How does a protein grip a surface made largely of alanines, prolines and leucines, with only a few polar side chains to aim at? That was the problem posed by our site, a patch of helix, strand and loop on an anti-sigma factor antagonist from Pseudonocardia. The binder was a nanobody.

Here is the target: MIPLPGSTPAQPSRDDGEPAGQHAALPGGLKLSFSSPRSDLTVLSVSGEIDTLTAPHLGAALDDLLERADRQIAIDLEGVTFLASSGLGALIHTARQAARDDRRLFVVATSRAVLRPLEVTGSAQLFTVVGDRAGIPGP

And here is the starting design: QVQLVESGGGLVQPGGSLRLSCAASRSLSSFLNMGWYRQAPGKERESVASHLSNGYTYYADSVKGRFTISRDNAKNTVYLQMNSLKPEDTAVYYCTTVRKGTLTQSWGQGTQVTVSS

This is the structural model for those sequences.
């Protein structure tokens, strides 16, 4: 049980499987967590920098998000401090897959680090962007 | 609850090879990420290699070309093949997993690798 710098070390899990709100410890400082604010909605929360090194880890989590049976899924990007083209590509792929599956996908984003890449590339139309989780409509 | 049991550590001469194993108590398909971290005395724990559910593999620059991560789904086991070992690879190596859905991270107890001239 040796702590990682700049993060709270995860203790070895040995019991209930109940998440304590912990982030996955991933290379590059990327932090990911799932939550279900209500029974019909799963949210993937993302924090850190999304670049060529970290984008594959985000992509794996997005694939996991898409495998859920929930009618509504969301990506909360409020903790993202940098979004490179590789990360935008992962998001676009997820949006296209959700559309093919007739799934409702929402993106929570207010920061320039996220909104500007979406606007500059013309990708904003692929997402239903909301200012906070309360903006995600009921089913 | 995920249990991870590492094995395969030991003492080896520079240039030698070791294969670490990590047996998981759950199917490997239940993990988003399986990987290896290491920590040398007085140093920060660092990521060594990771195998993601989407097929992507990650290697730290210091081990690229020398280490290979792999898995055997039938045995629920993740491997780290370490070739061309150097004294700076001396560390305790920890297996770690991130579970799908909850993103709960689990750690093994660690296995010592010592590369001595």
């Amino acid at each position: 049980m040796i702590p990682l710098p700049g993060s709270t070390p995860a203790q070895p899990s040995r019991d209930d499987g109940e998440p304590a709100g912990q982030h996955a410890a991933l290379p590059g400082g990327l932090k990911l967590s799932f939550s279900s604010p209500r029974s019909d909605l799963t949210v993937l929360s993302v924090s850190g920098e999304i670049d060529t090194l970290t984008a594959p880890h985000l992509g794996a989590a997005l694939d996991d998000l898409l495998e859920r049976a929930d009618r509504q899924i969301a990506i909360d990007l409020e903790g993202v401090t940098f979004l490179a083209s590789s990360g935008l590509g992962a998001l676009i792929h997820t949006a296209r897959q959700a559309a093919r599956d007739d799934r409702r996908l929402f993106v929570v984003a207010t920061s320039r680090a996220v909104l500007r890449p979406l606007e500059v590339t013309g990708s904003a139309q692929l997402f239903t962007v909301v200012g906070d989780r309360a903006g995600i409509p009921g089913p | 609850q995920v249990q991870l049991v590492e094995s395969g550590g030991g003492l080896v001469q520079p240039g030698g090879s070791l294969r670490l194993s990590c047996a998981a108590s759950r199917s490997l398909s239940s993990f988003l990420n399986m990987g290896w971290y290491r920590q040398a005395p007085g140093k920060e724990r660092e990521s060594v290699a990771s195998h993601l559910s989407n097929g992507y593999t990650y290697y730290a620059d210091s081990v690229k070309g020398r280490f290979t991560i792999s898995r055997d789904n039938a045995k629920n086991t993740v491997y780290l093949q370490m070739n061309s070992l150097k004294p700076e690879d001396t560390a305790v190596y920890y297996c770690t997993t991130v579970r799908k859905g909850t993103l709960t991270q689990s750690w093994g107890q660690g296995t010592q690798v010592t590369v001595s001239s």

Every structure and outcome that follows is a computed best guess, and none was measured. Residues are numbered sequentially along each chain, without an antibody numbering scheme.

## Mutant 1: Y56M

When Y56M, in CDR2, was set against the starting design, its predicted binding was inferior. The tyrosine had rested against the target's P56, whereas the methionine mutant could not be placed reliably. Aromatic rings stack well on proline, and a flexible chain was probably a poor substitute. The tyrosine stayed.

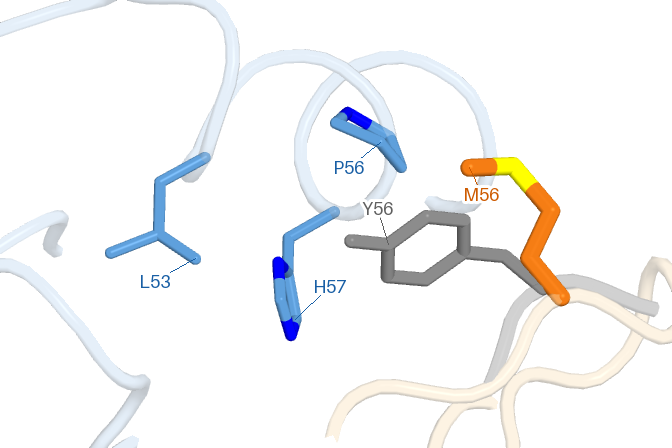
Y56M is overlaid on the earlier pose, with the old side chain gray, the new one orange and target L53, P56 and H57 blue. Each close-up shows one of several predicted models, with close polar atoms joined by dashes; a bond that most other predictions lack is treated as absent in the text.

## Mutant 2: T104E

With T104E, in CDR3, predicted engagement of the target intensified. The threonine had only grazed target S13, and the glutamate found no lasting partner. The binder shifted, however, bringing its framework S47 against target P27. That may have helped, though the glutamate's own contacts offered no explanation. This mutant became the running best.

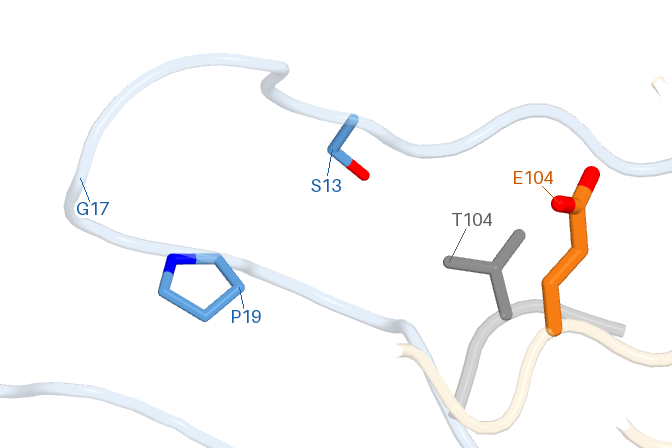
T104E is shown with target S13, G17 and P19.

## Mutant 3: Q105V

When Q105V was introduced into CDR3 of the running best, modelled binding was greatly weakened. The glutamine had hydrogen-bonded to the backbone of target A25, in a strand. Valine's short hydrocarbon side chain cannot make that bond, which may be why no trustworthy pose emerged. The swap was dropped.

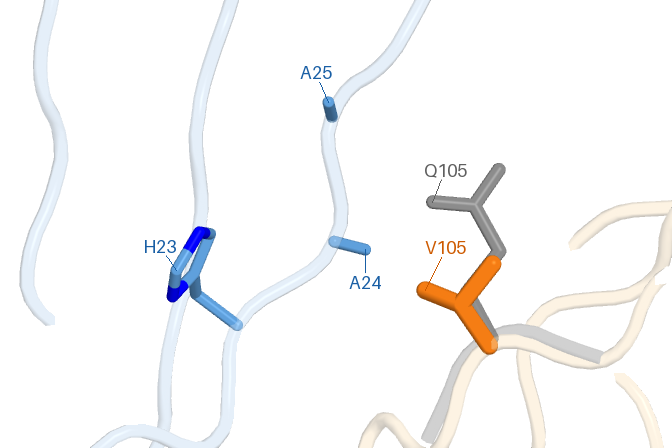
Q105V is overlaid on the earlier pose beside target H23, A24 and A25.

## Mutant 4: L52V

The predicted effect of L52V, in CDR2, was strongly positive. Leucine had touched both P56 and H57 on the target's helix, while valine touched only H57. Around it, the binder's S50 gained a hydrogen bond to that histidine, Y56 settled against it too, and Q105 reached target A24. The binder's N54 and K100 stopped leaning on target A60 and D64, respectively.

My reading is that a smaller side chain let its neighbours close around the histidine. L52V joined T104E in the running best.

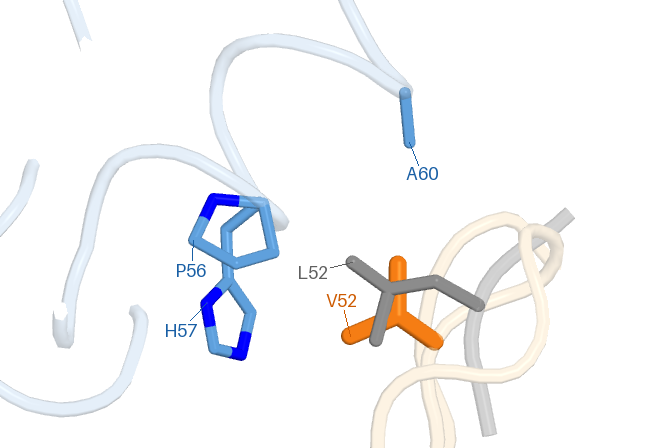
L52V is shown with target P56, H57 and A60.

## Mutant 5: T57L

In the T57L mutant, predicted recognition of the target was intact, with no clear gain. Neither residue made a lasting contact from this CDR2 position, so the added hydrocarbon presumably had nothing to act on. The running best kept its threonine.

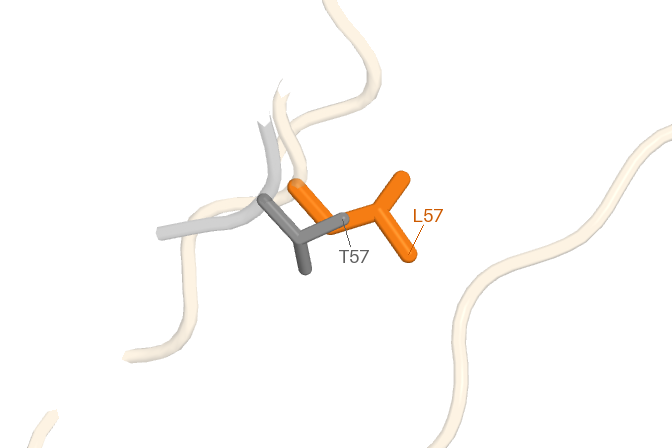
T57L is shown with no target residue near enough to draw.

## Mutant 6: Y56W and G101M

Set against the running best, the mutant carrying Y56W and G101M was predicted to bind less well. In CDR2, tryptophan kept the contact with target P56 but lost H57. In CDR3, methionine preserved glycine's backbone hydrogen bonds to target D64 and R68 and added packing against D64 and E67. Meanwhile, the binder's Q105 lost touch with target A24.

The new contacts apparently did not repay the losses, though we cannot blame either swap alone. Neither was kept.

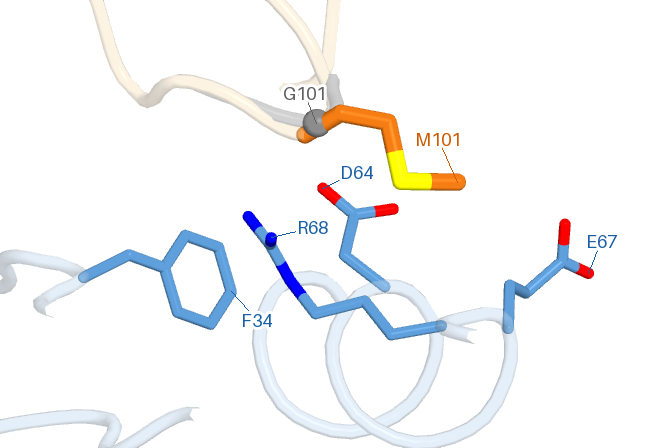
G101M is shown with target F34, D64, E67 and R68.

## Mutant 7: S50K

With S50K, in CDR2, computed engagement waned sharply. Serine had hydrogen-bonded to target H57, and with lysine there was no dependable placement of the binder. A long, charged chain probably fitted badly where a small hydroxyl had sufficed, and the serine remained.

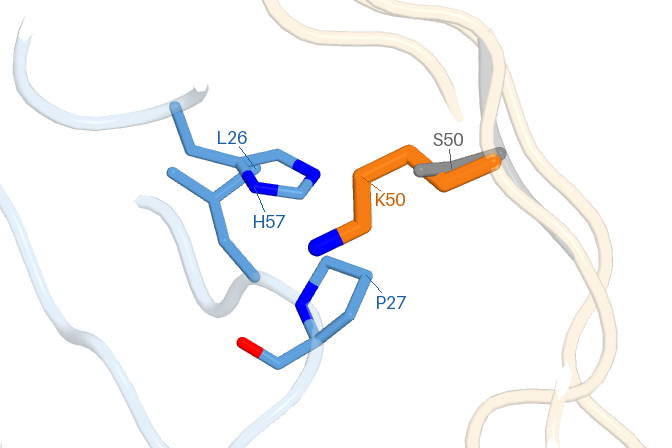
S50K is overlaid on the earlier pose near target L26, P27 and H57.

## Mutant 8: L103F and Q105Y

When L103F and Q105Y entered CDR3 together, predicted binding was much weaker. The leucine had nestled against the target's L32, S33 and F34, while the glutamine had touched target A24 and bonded to the A25 backbone. The mutant's pose was uncertain. Two aromatic rings may have crowded these strands, but their effects could not be separated, and both were discarded.

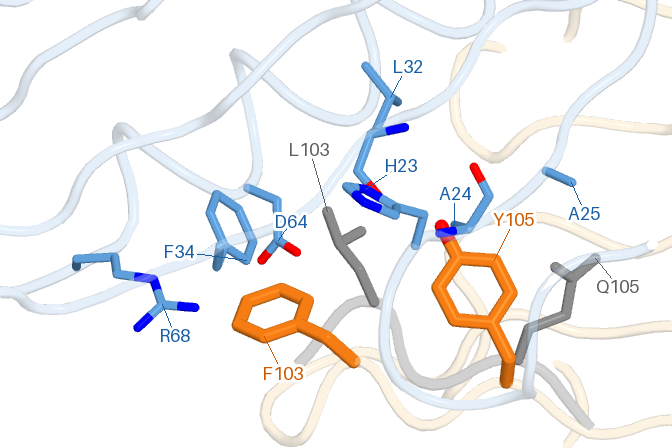
L103F and Q105Y are overlaid on the earlier pose near target A24, A25, L32 and F34.

## Mutant 9: L103V

The computed effect of L103V was strongly negative. Where leucine had lain across target L32, S33 and F34, valine gave no convincing complex. Both are hydrophobic, so reach and shape probably mattered. Notice that the same trimming had helped at binder position 52. Here, the leucine was retained.

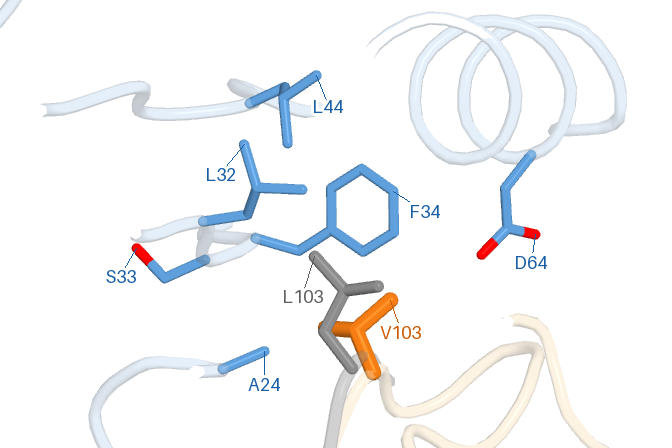
L103V is overlaid on the earlier pose near target L32, S33, F34 and L44.

## Mutant 10: V52Q and Y56N

In the mutant combining V52Q and Y56N, predicted recognition was far poorer. These CDR2 residues had both lain against target H57, with the tyrosine also covering P56. With two polar amides in their place, the binder could not be positioned with confidence. Lost nonpolar packing is a plausible cause, though each swap's share is unknown. Neither went forward.

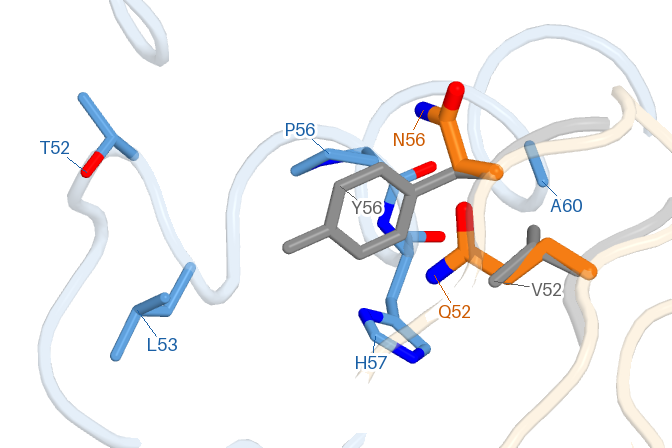
V52Q and Y56N are overlaid on the earlier pose near target P56, H57 and A60.

## Mutant 11: N33V and M34V

Compared with the running best, the CDR1 pair N33V and M34V gave superior predicted binding. The asparagine had touched target L26, and its replacement touched both L26 and H57. Binder position 34 had no steady partner before or after.

It is tempting to credit a small hydrophobic bridge between the target's strand and helix, but M34V could have contributed from within the nanobody. Both swaps entered the running best.

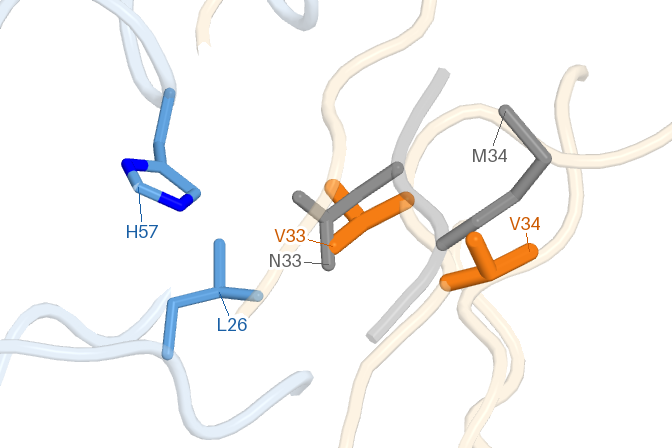
N33V and M34V are shown with target L26 and H57.

## Mutant 12: L32R

With L32R in the binder's CDR1, expected engagement fell steeply. Leucine had covered A60, A61 and D64 on the target's helix, and the arginine mutant yielded no reliable pose. You might have hoped for a salt bridge to the aspartate, but the two alanines offer a nonpolar surface that probably suited leucine better. The swap was rejected.

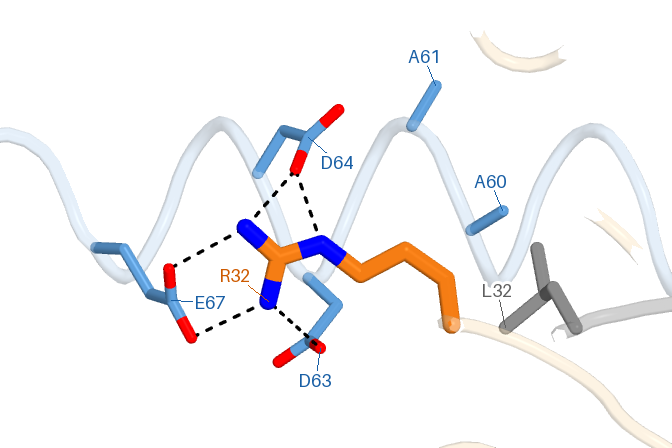
L32R is shown with target A60, A61, D63, D64 and E67.

## Mutant 13: L32P

Introducing L32P at that same position weakened modelled binding severely. The binder adopted a different pose, with proline touching target A60 and D63 and giving up leucine's contacts with A61 and D64. Proline is nonpolar, but it is short and constrains the backbone, so it may have lacked reach or bent the loop. Leucine stayed again.

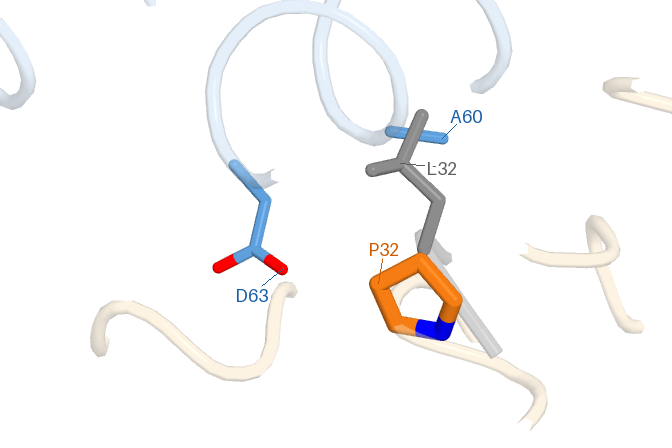
L32P is shown with target A60 and D63, with the old binder overlaid on the new pose.

## Mutant 14: Y58F

The predicted effect of Y58F, in CDR2, was essentially neutral. Although the pose moved, phenylalanine met target P27 and L53 as tyrosine had. This suggests that the ring did the work and the hydroxyl was dispensable. The running best was left unchanged.

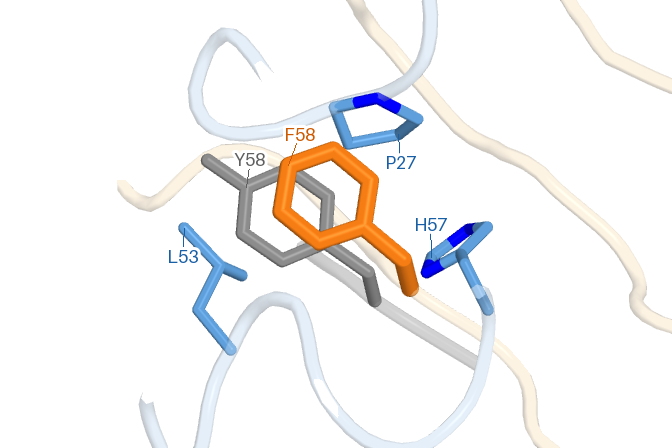
Y58F is shown with target P27, L53 and H57.

## Mutant 15: S50R

In the S50R mutant, computed recognition was much poorer. Like serine, arginine hydrogen-bonded to target H57, and it also reached A25 and P27. But the binder shifted, its V33 losing target L26 and H57 and its S47 losing P27. Taken with the lysine result, this suggests that a long, positive side chain disturbed the surrounding fit even when the hydrogen bond survived. Serine was kept.

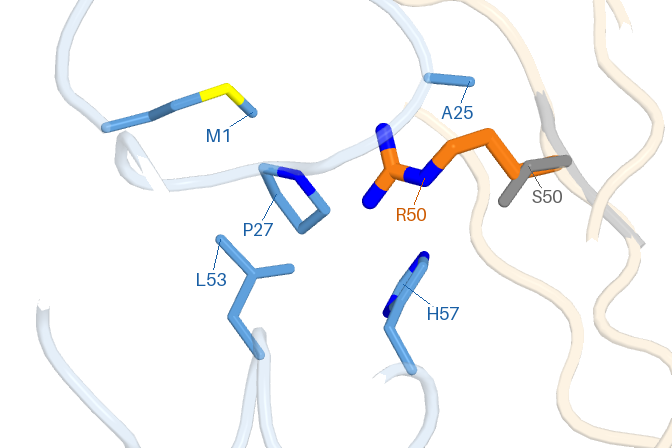
S50R is shown with target A25, P27, L53 and H57, with the old binder overlaid on the new pose.

## Mutant 16: Y58R and G101R

Against the running best, the mutant with Y58R and G101R was far inferior in predicted binding. The binder's R58 held on to target P27 but lost L53. Its R101 kept the backbone bonds to target D64 and R68 and also pressed against R68, putting like charges together. Elsewhere, binder V33 lost target L26, and framework Y37 lost its bond to the target's A25 backbone. Either arginine could have done the damage, and neither was adopted.

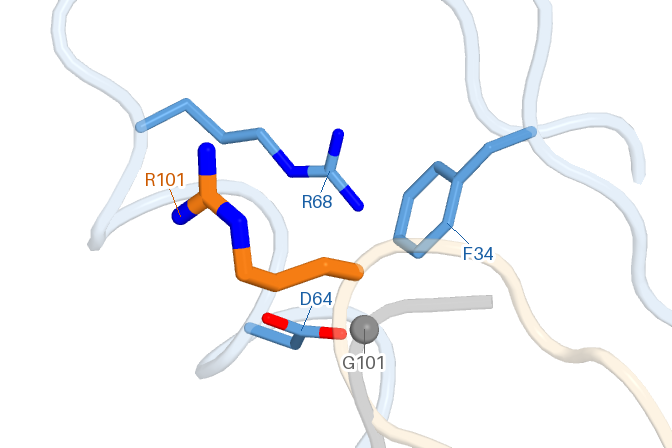
G101R is shown with target F34, D64 and R68.

## What this target wants

The overall best was mutant 11, carrying N33V, M34V, L52V and T104E. It was predicted to bind far better than the starting design, and its interface was modelled with confidence.

Here is its sequence: QVQLVESGGGLVQPGGSLRLSCAASRSLSSFLVVGWYRQAPGKERESVASHVSNGYTYYADSVKGRFTISRDNAKNTVYLQMNSLKPEDTAVYYCTTVRKGTLEQSWGQGTQVTVSS

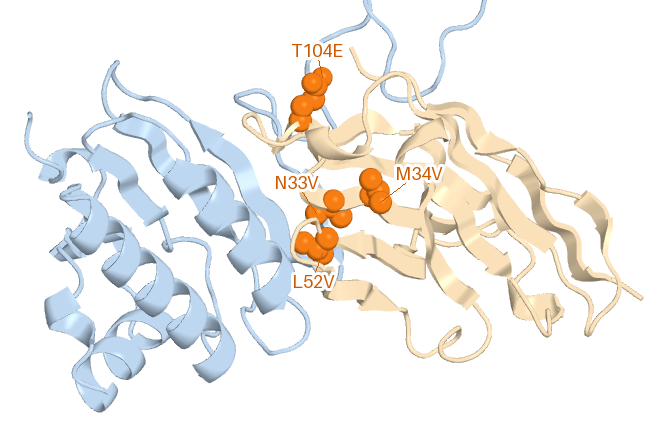
The final complex is shown with the target pale blue, the binder pale orange and the side chains changed from the start as orange spheres.

So what should you take away? Around the target's H57, the predictions favored compact binder residues: serine at 50 for a hydrogen bond, valine at 52, and valine at 33, which was tested only alongside M34V. They favored aromatic rings against the target's prolines, with binder Y56 on P56 and either tyrosine or phenylalanine at 58 on P27 and L53.

They also favored leucine at binder position 32, against the helix alanines, and at 103, against the strand bearing target F34. Hydrogen bonds completed the modelled interface: binder Q105 and Y37 to the A25 backbone, binder N54 to the P56 backbone, and the binder's G101 backbone to D64 and R68. Glutamate was preferred to threonine at binder position 104, for no reason its own contacts revealed.

The predictions argued against long, positive side chains at binder positions 32 and 50, proline at 32, methionine at 56, and valine at 103 or 105. Paired swaps that brought bulk, amides or positive charge into the interface also fared poorly. What they favored overall was a close fit, with small side chains around the histidine and leucines and aromatic rings on the surfaces nearby.